# Pairing a minibinder with a strand of a DNA repair methyltransferase

An aspartate set between two leucines marks a strand near the N-terminus of methylated-DNA--[protein]-cysteine S-methyltransferase from Planctomycetia, the target of this 91-residue minibinder. All structures and binding effects described here are computed, and none is measured.

Target sequence, possibly one domain of the protein: MPALDLISFDTCCGWVGLVLDGSTILRVSPAHRTQLAAIRVIGSEYPDVLTGRLGKTREKVHGERDVLFADSVAARIQAYFDGEPDDFCDLAVDTSYLTPLGRQVFEQCRRIPVGQTQTYGELAAAVGRPGAARAVGNFMALNLTPIVVPCHRVVGSGGQLGGFTAPGGLALKRRLLDIESARH

Starting binder: MDPRKLAYAAELAQRFIDALRRGDRDFEAPRDPNGLRVREVEVSASENRRRGELRVKFRVEFEDGSELFVDAVLRLRDGRPFLHIHIEEAR

Folding the sequences together gives this model.
Amino acid sequence: MPALDLISFDTCCGWVGLVLDGSTILRVSPAHRTQLAAIRVIGSEYPDVLTGRLGKTREKVHGERDVLFADSVAARIQAYFDGEPDDFCDLAVDTSYLTPLGRQVFEQCRRIPVGQTQTYGELAAAVGRPGAARAVGNFMALNLTPIVVPCHRVVGSGGQLGGFTAPGGLALKRRLLDIESARH
Amino acid sequence: MDPRKLAYAAELAQRFIDALRRGDRDFEAPRDPNGLRVREVEVSASENRRRGELRVKFRVEFEDGSELFVDAVLRLRDGRPFLHIHIEEAR
Repeated sequence: MPALDLISFDTCCGWVGLVLDGSTILRVSPAHRTQLAAIRVIGSEYPDVLTGRLGKTREKVHGERDVLFADSVAARIQAYFDGEPDDFCDLAVDTSYLTPLGRQVFEQCRRIPVGQTQTYGELAAAVGRPGAARAVGNFMALNLTPIVVPCHRVVGSGGQLGGFTAPGGLALKRRLLDIESARH
Repeated sequence: MDPRKLAYAAELAQRFIDALRRGDRDFEAPRDPNGLRVREVEVSASENRRRGELRVKFRVEFEDGSELFVDAVLRLRDGRPFLHIHIEEAR
């Protein structure tokens, strides 16, 4: 049977909604005012992605291990907001909604270490497209899995934050960078 | 899964858990939300005192013959509320 796991939990920056299909993260939606708001957003706003996943025949025995895995991902995100560094590089995320270039941009974005940043132009050059900073910004705006794919670490030149389209906006982007810069 | 079924499942789980938290047992599931044709809703709720959990399970049968199974658990993790909704569709 097709199955999804929807999880909501609180952080210092508001409630987070998380969606998984087995071990693959489909959505992270941070900074909601209430637990209900986080659940409602992840339950209703991305039907094509969820519909495609739920149309597959589910294999036996897989569900219990996936439920425990989903809980472990939520715990890691909570710990991250509490100041525990985590690069989430071991977690699988769904990028099926992106072009091949978008996937390359996301792969480079995930390589930016906790506590560091790159500019949009630097990221564009890293994927072999120098001069394509605006396209990189467009891909960052499409990110369905912020936090895990760390688009908040991609910034404008000259100390400018740039955009941040996840709930919470630029205030959340700054807060995430502050959390990461608090080191021993 | 039809996006309306996913939204219905999330809303059912949240509303019922909130009602149980308040001690309110007067809960009735909507039958035709957003054009869904619901034939039957079965609900079971339980509390696991050892684990500190409130759990509710729904079986929703739609008039097209499909079924939706919703298993919602509210628990505390290090004193913080954690809501996990597992949703399966059969057919």

The binder's fourth strand pairs with target residues P2 to S8, and its first helix lies alongside. Each variant is compared with the parent sequence, the best design up to that point. All substitutions are in the binder.

## I85->W and I87->F

Both isoleucines lie on the fourth strand. I85 forms a backbone hydrogen bond with target L6 and packs against target I39, while I87 pairs with target L4 and touches target L6. The variant ranks far worse and has no reliable binding mode. Aromatic rings may be too bulky here, though either substitution could be responsible.

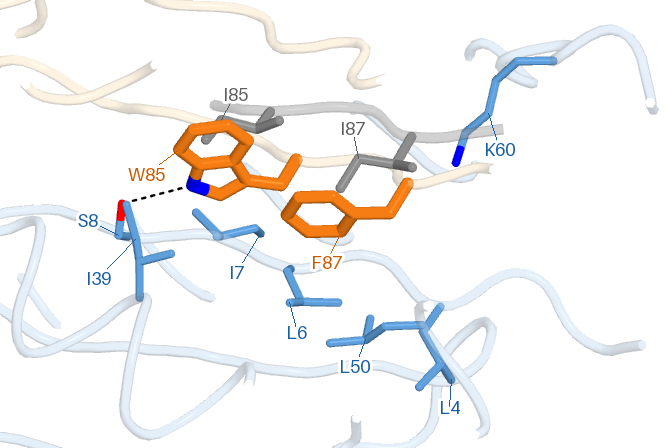
I85->W and I87->F near target L4, L6 and I39, with old side chains gray, new ones orange and target residues blue. Throughout, dashed lines are the polar contacts of just the one model drawn; the text goes by what most predictions agree on, which may be fewer bonds.

## M1->F and L83->R

The binder's terminal M1 touches target L54. L83, on the fourth strand, pairs with target S8 and rests against target Q35 and I39. Computed binding goes down sharply, and the placement becomes uncertain. A charge beside target I39 is a plausible cause, but F1 may contribute.

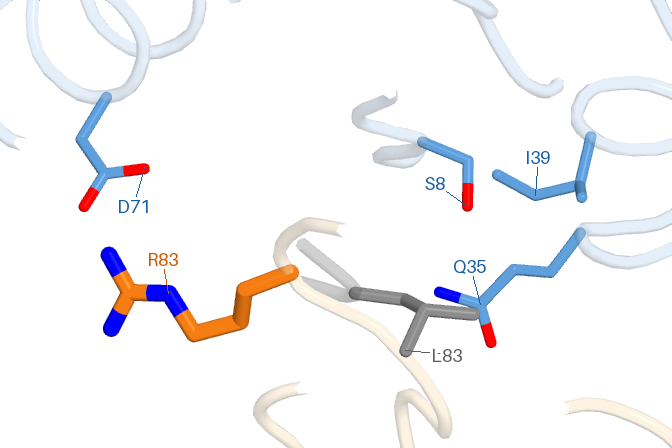
L83->R, overlaid on the earlier pose, with target S8, Q35 and I39.

## L6->Q and A90->G

Binder L6 reaches from the first helix to target L4, L6 and L50, and binder A90 touches target M1. The predicted effect is strongly negative, leaving no dependable complex. An amide probably suits this leucine cluster poorly, and glycine may also loosen the end of the strand.

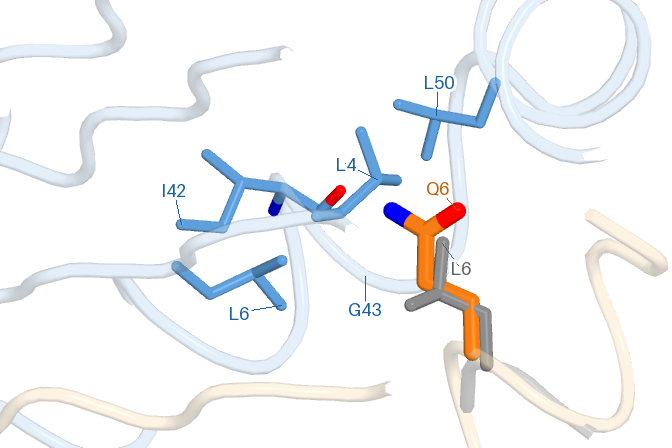
L6->Q, overlaid on the earlier pose, with target L4, L6 and L50.

## R31->K

R31 sits in a binder loop with no persistent target contact. The variant ranks better and becomes the parent sequence. K31 also stays clear of the target, although binder M1 now touches target L4. The contacts offer no direct explanation for the gain.

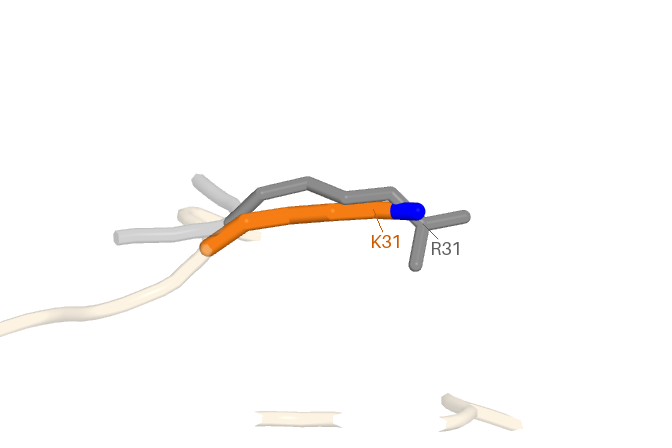
R31->K, with no target residue close enough to draw.

## F82->M

F82, on the fourth strand, covers target I7, F9, D71 and A74. The variant scores below the parent sequence. Methionine keeps the nonpolar partners but loses target D71, and binder M1 leaves target L4. A flat, rigid ring probably fills this patch better than a flexible chain.

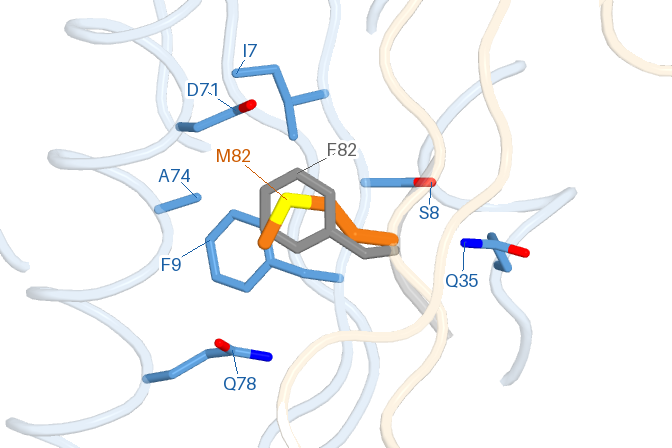
F82->M with target I7, F9, D71 and A74.

## H84->A and H86->F

These fourth-strand histidines both hydrogen-bond to target D5. H84 also bonds to target D71 and contacts target I7 and V67, while H86 touches target R65. The pair is predicted to be very damaging. A84 only grazes the target, and F86 lies against target D5, R65 and V67. Binder R55 gains a salt bridge to target E64, which apparently cannot offset stripping D5 of its polar partners.

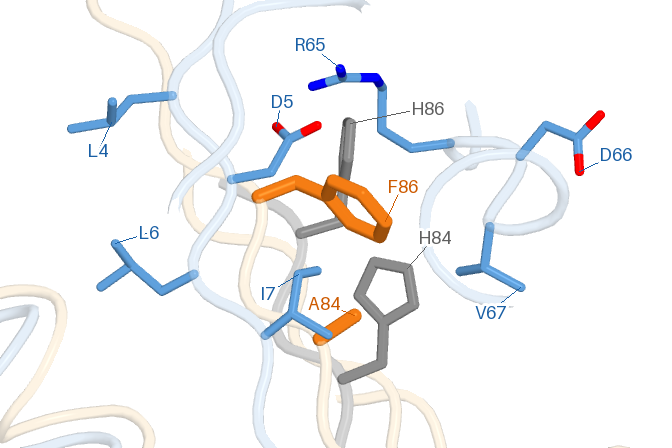
H84->A and H86->F with target D5, I7, R65 and V67.

## F82->T and H86->I

In the parent sequence, F82 covers the patch around target I7 and F9, and H86 hydrogen-bonds to target D5. The variant ranks far worse, with no trustworthy docking. Threonine is probably too small for the patch, and isoleucine cannot hydrogen-bond through its side chain; either loss could matter.

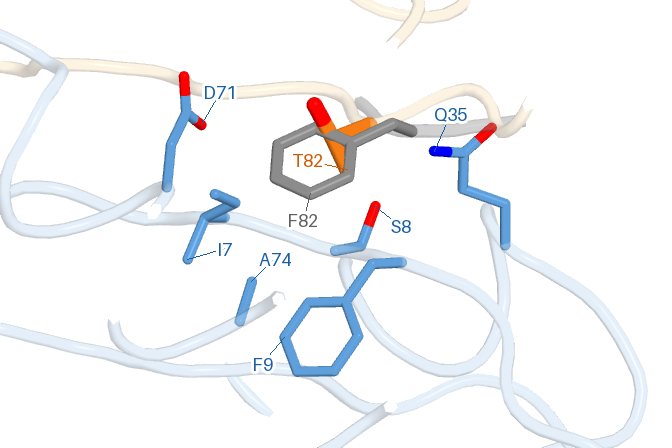
F82->T with target I7, F9 and A74.

## I87->Q

Binder I87 pairs its backbone with target L4 and sets its side chain against target L6. Computed binding falls steeply, and the model no longer settles on a position. Glutamine has the same backbone groups, so the side chain is implicated. A nonpolar, beta-branched residue likely both supports the strand and suits the neighboring leucine.

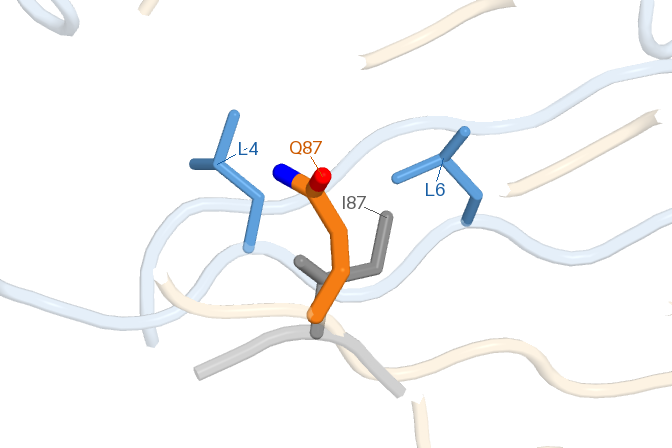
I87->Q with target L4 and L6.

## L6->R and E89->L

Binder L6 now nestles among target L4, L6, G43, Y46 and L54, while E89 pairs with target P2 near the strand's end. The variant scores far below the parent sequence, and the binder shifts. L89 keeps the backbone bond. R6 hydrogen-bonds to the backbone of target G43 but retains only target L4 as a packing partner, making it the likelier culprit.

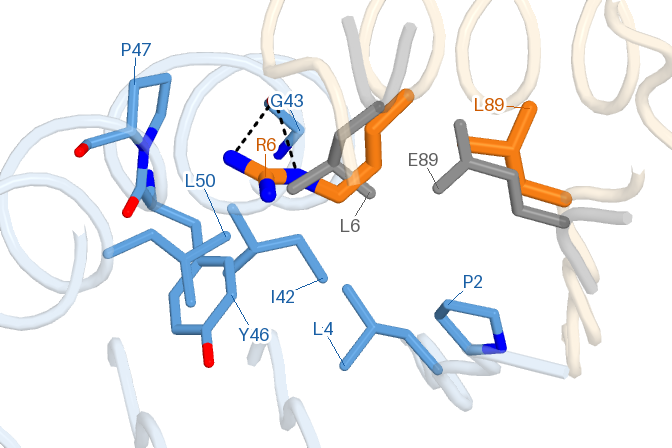
L6->R and E89->L with target P2, L4, G43 and Y46.

## A7->D and L83->F

A7, in the first helix, makes a backbone hydrogen bond with target G43 and touches target S44. Binder L83 meets target Q35 and I39. The predicted effect is heavily negative, and no convincing complex emerges. Both sites may be too tight for larger residues, and aspartate adds a charge that is costly to bury.

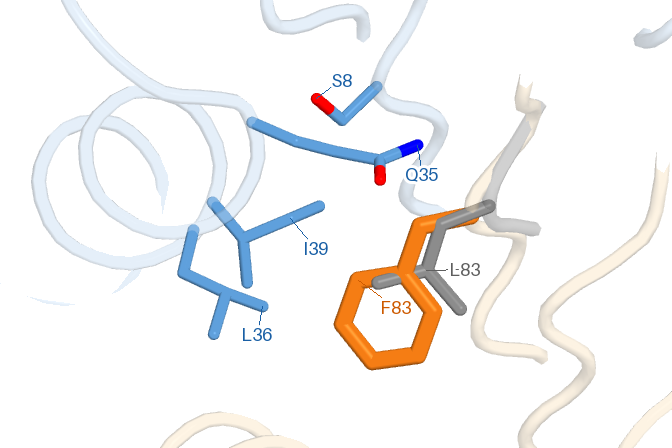
L83->F with target Q35, L36 and I39.

## L6->A

This substitution shortens the binder leucine that occupies the pocket around target L4, L6 and Y46. The variant ranks much worse. Alanine merely brushes target L4, binder A7 loses its bond to target G43, and binder R80 lets go of target D10. Nonpolar character without sufficient volume appears inadequate.

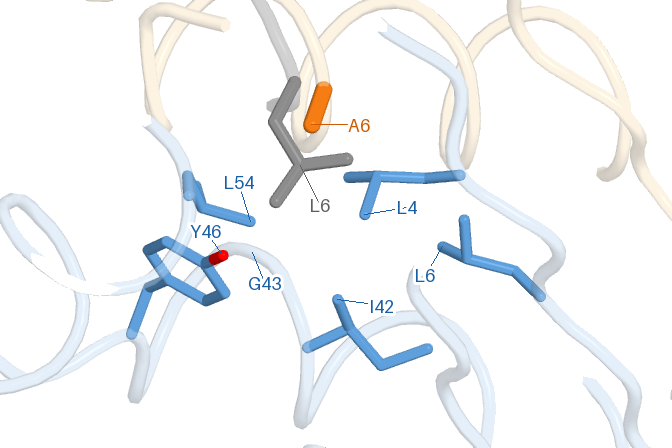
L6->A with target L4, L6, G43 and Y46.

## L6->K

Lysine replaces the same leucine, whose partners include target L4, L6, Y46 and L54. Computed binding goes down markedly. K6 still touches target L4, L6 and G43 and bonds to the backbone of target I42, but misses Y46 and L54. A hydrogen bond seems poor compensation for lost packing and a charge in a greasy pocket.

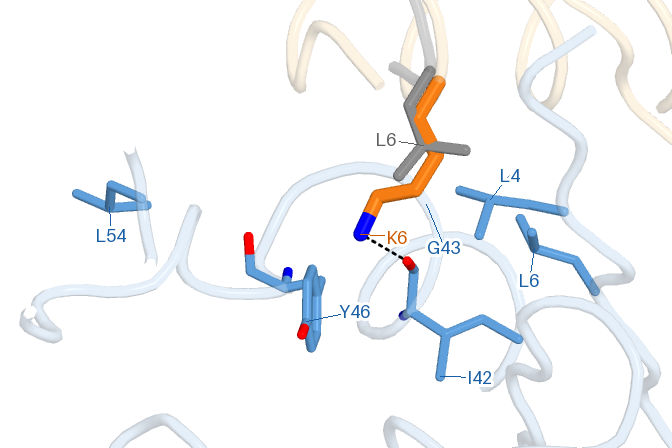
L6->K with target L4, L6, I42 and Y46.

## L6->M and L83->Q

Binder L6 fills the pocket beside target Y46, and binder L83 leans on target Q35 and I39. Together the substitutions are predicted to be severely damaging, and the binding mode is unresolved. Methionine may lack leucine's fit, or glutamine may be too polar for target I39; the pair cannot distinguish these possibilities.

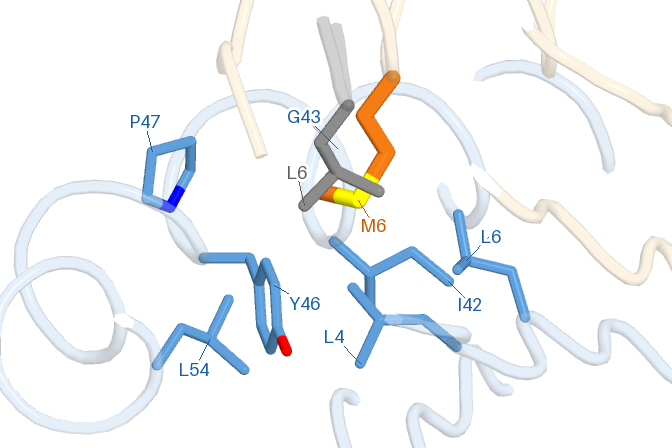
L6->M with target L4, L6, Y46 and L54.

## L12->A and H86->R

L12, in the first helix, has no lasting target contact, whereas binder H86 bonds to target D5 and touches target R65. The variant scores above the parent sequence and replaces it. R86 forms salt bridges with target D5 and D66 and touches target V67, although binder R80 loses its bonds to target D10. Arginine's reach and charge plausibly explain the gain, but A12, still out of contact, could act indirectly.

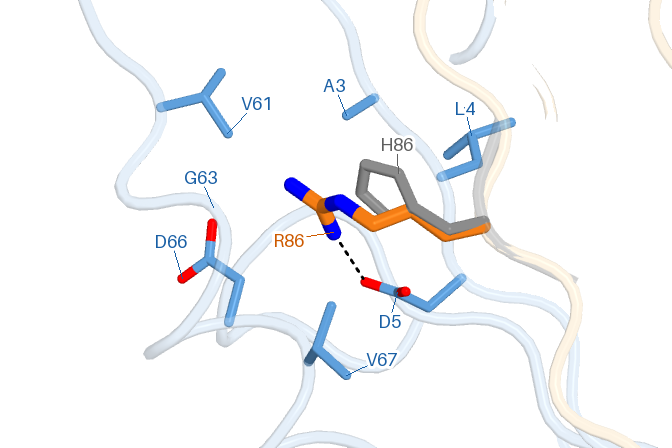
H86->R with target D5, D66 and V67.

## Q14->V and L20->Y

Both positions belong to the binder's first helix, where Q14 touches target L36 and L20 makes no regular target contact. The pair is predicted to be advantageous and is carried forward. V14 contacts target L36, I39 and R40, and binder I17 and D18 also reach L36, while binder R80 loses its salt bridge to target D82. Closer helix packing is a likely reason, though Y20, which stays off the interface, may help.

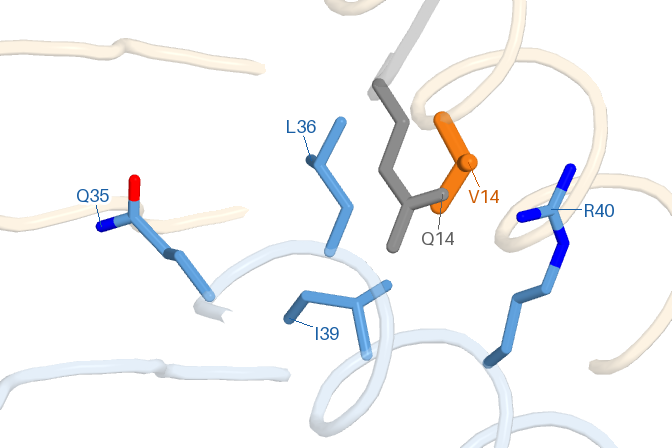
Q14->V with target L36, I39 and R40.

## D2->Y and R80->E

Binder D2, in the terminal loop, skims target R53. In this parent's model, R80 on the fourth strand again forms a salt bridge and a hydrogen bond with target D10. The variant ranks far worse. Y2 finds no stable partner, and E80 puts a negative charge beside D10. Repulsion is a reasonable inference, although neither substitution is tested alone.

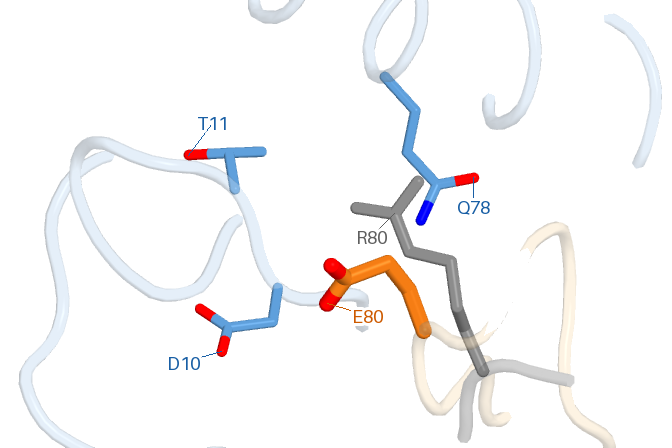
R80->E with target D10, T11 and Q78.

## The resulting design

The best design carries L12->A, Q14->V, L20->Y, R31->K and H86->R. It ranks far better than the starting binder, and its interface is predicted with confidence.

Final binder: MDPRKLAYAAEAAVRFIDAYRRGDRDFEAPKDPNGLRVREVEVSASENRRRGELRVKFRVEFEDGSELFVDAVLRLRDGRPFLHIRIEEAR

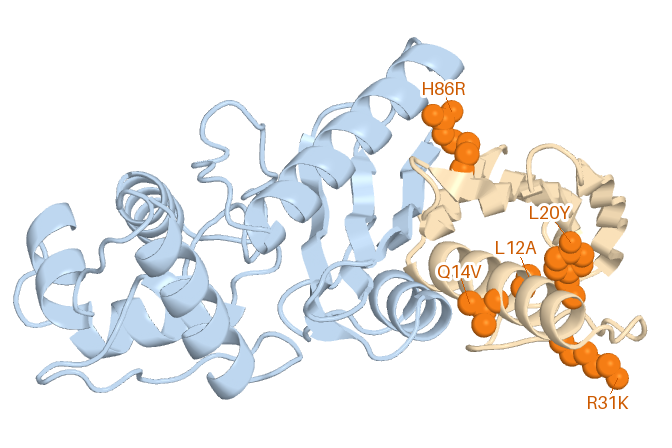
The final complex, with the target pale blue, the binder pale orange and side chains changed from the start as orange spheres.

## What this target asks of a binder

The predictions favor a binder strand paired with target P2 to S8, with side chains matched to the surface on either side. On one side, binder L83, I85 and I87 supply aliphatic packing against target I39 and L6. On the other, an aromatic F82 covers target I7 and F9, H84 hydrogen-bonds to target D5, and R86 bridges target D5 and D66. Nearby, a positive residue at binder position 80 suits target D10.

From the helix, the predictions favor leucine at binder position 6, small alanine at 7, and valine at 14 against target L36 and I39. They argue most directly against shrinking or charging binder L6, making I87 polar, or trading the F82 ring for methionine. Paired substitutions also suggest avoiding aromatic bulk at 83, 85 and 87, nonpolar replacements at 84 and 86, and an acid facing target D10.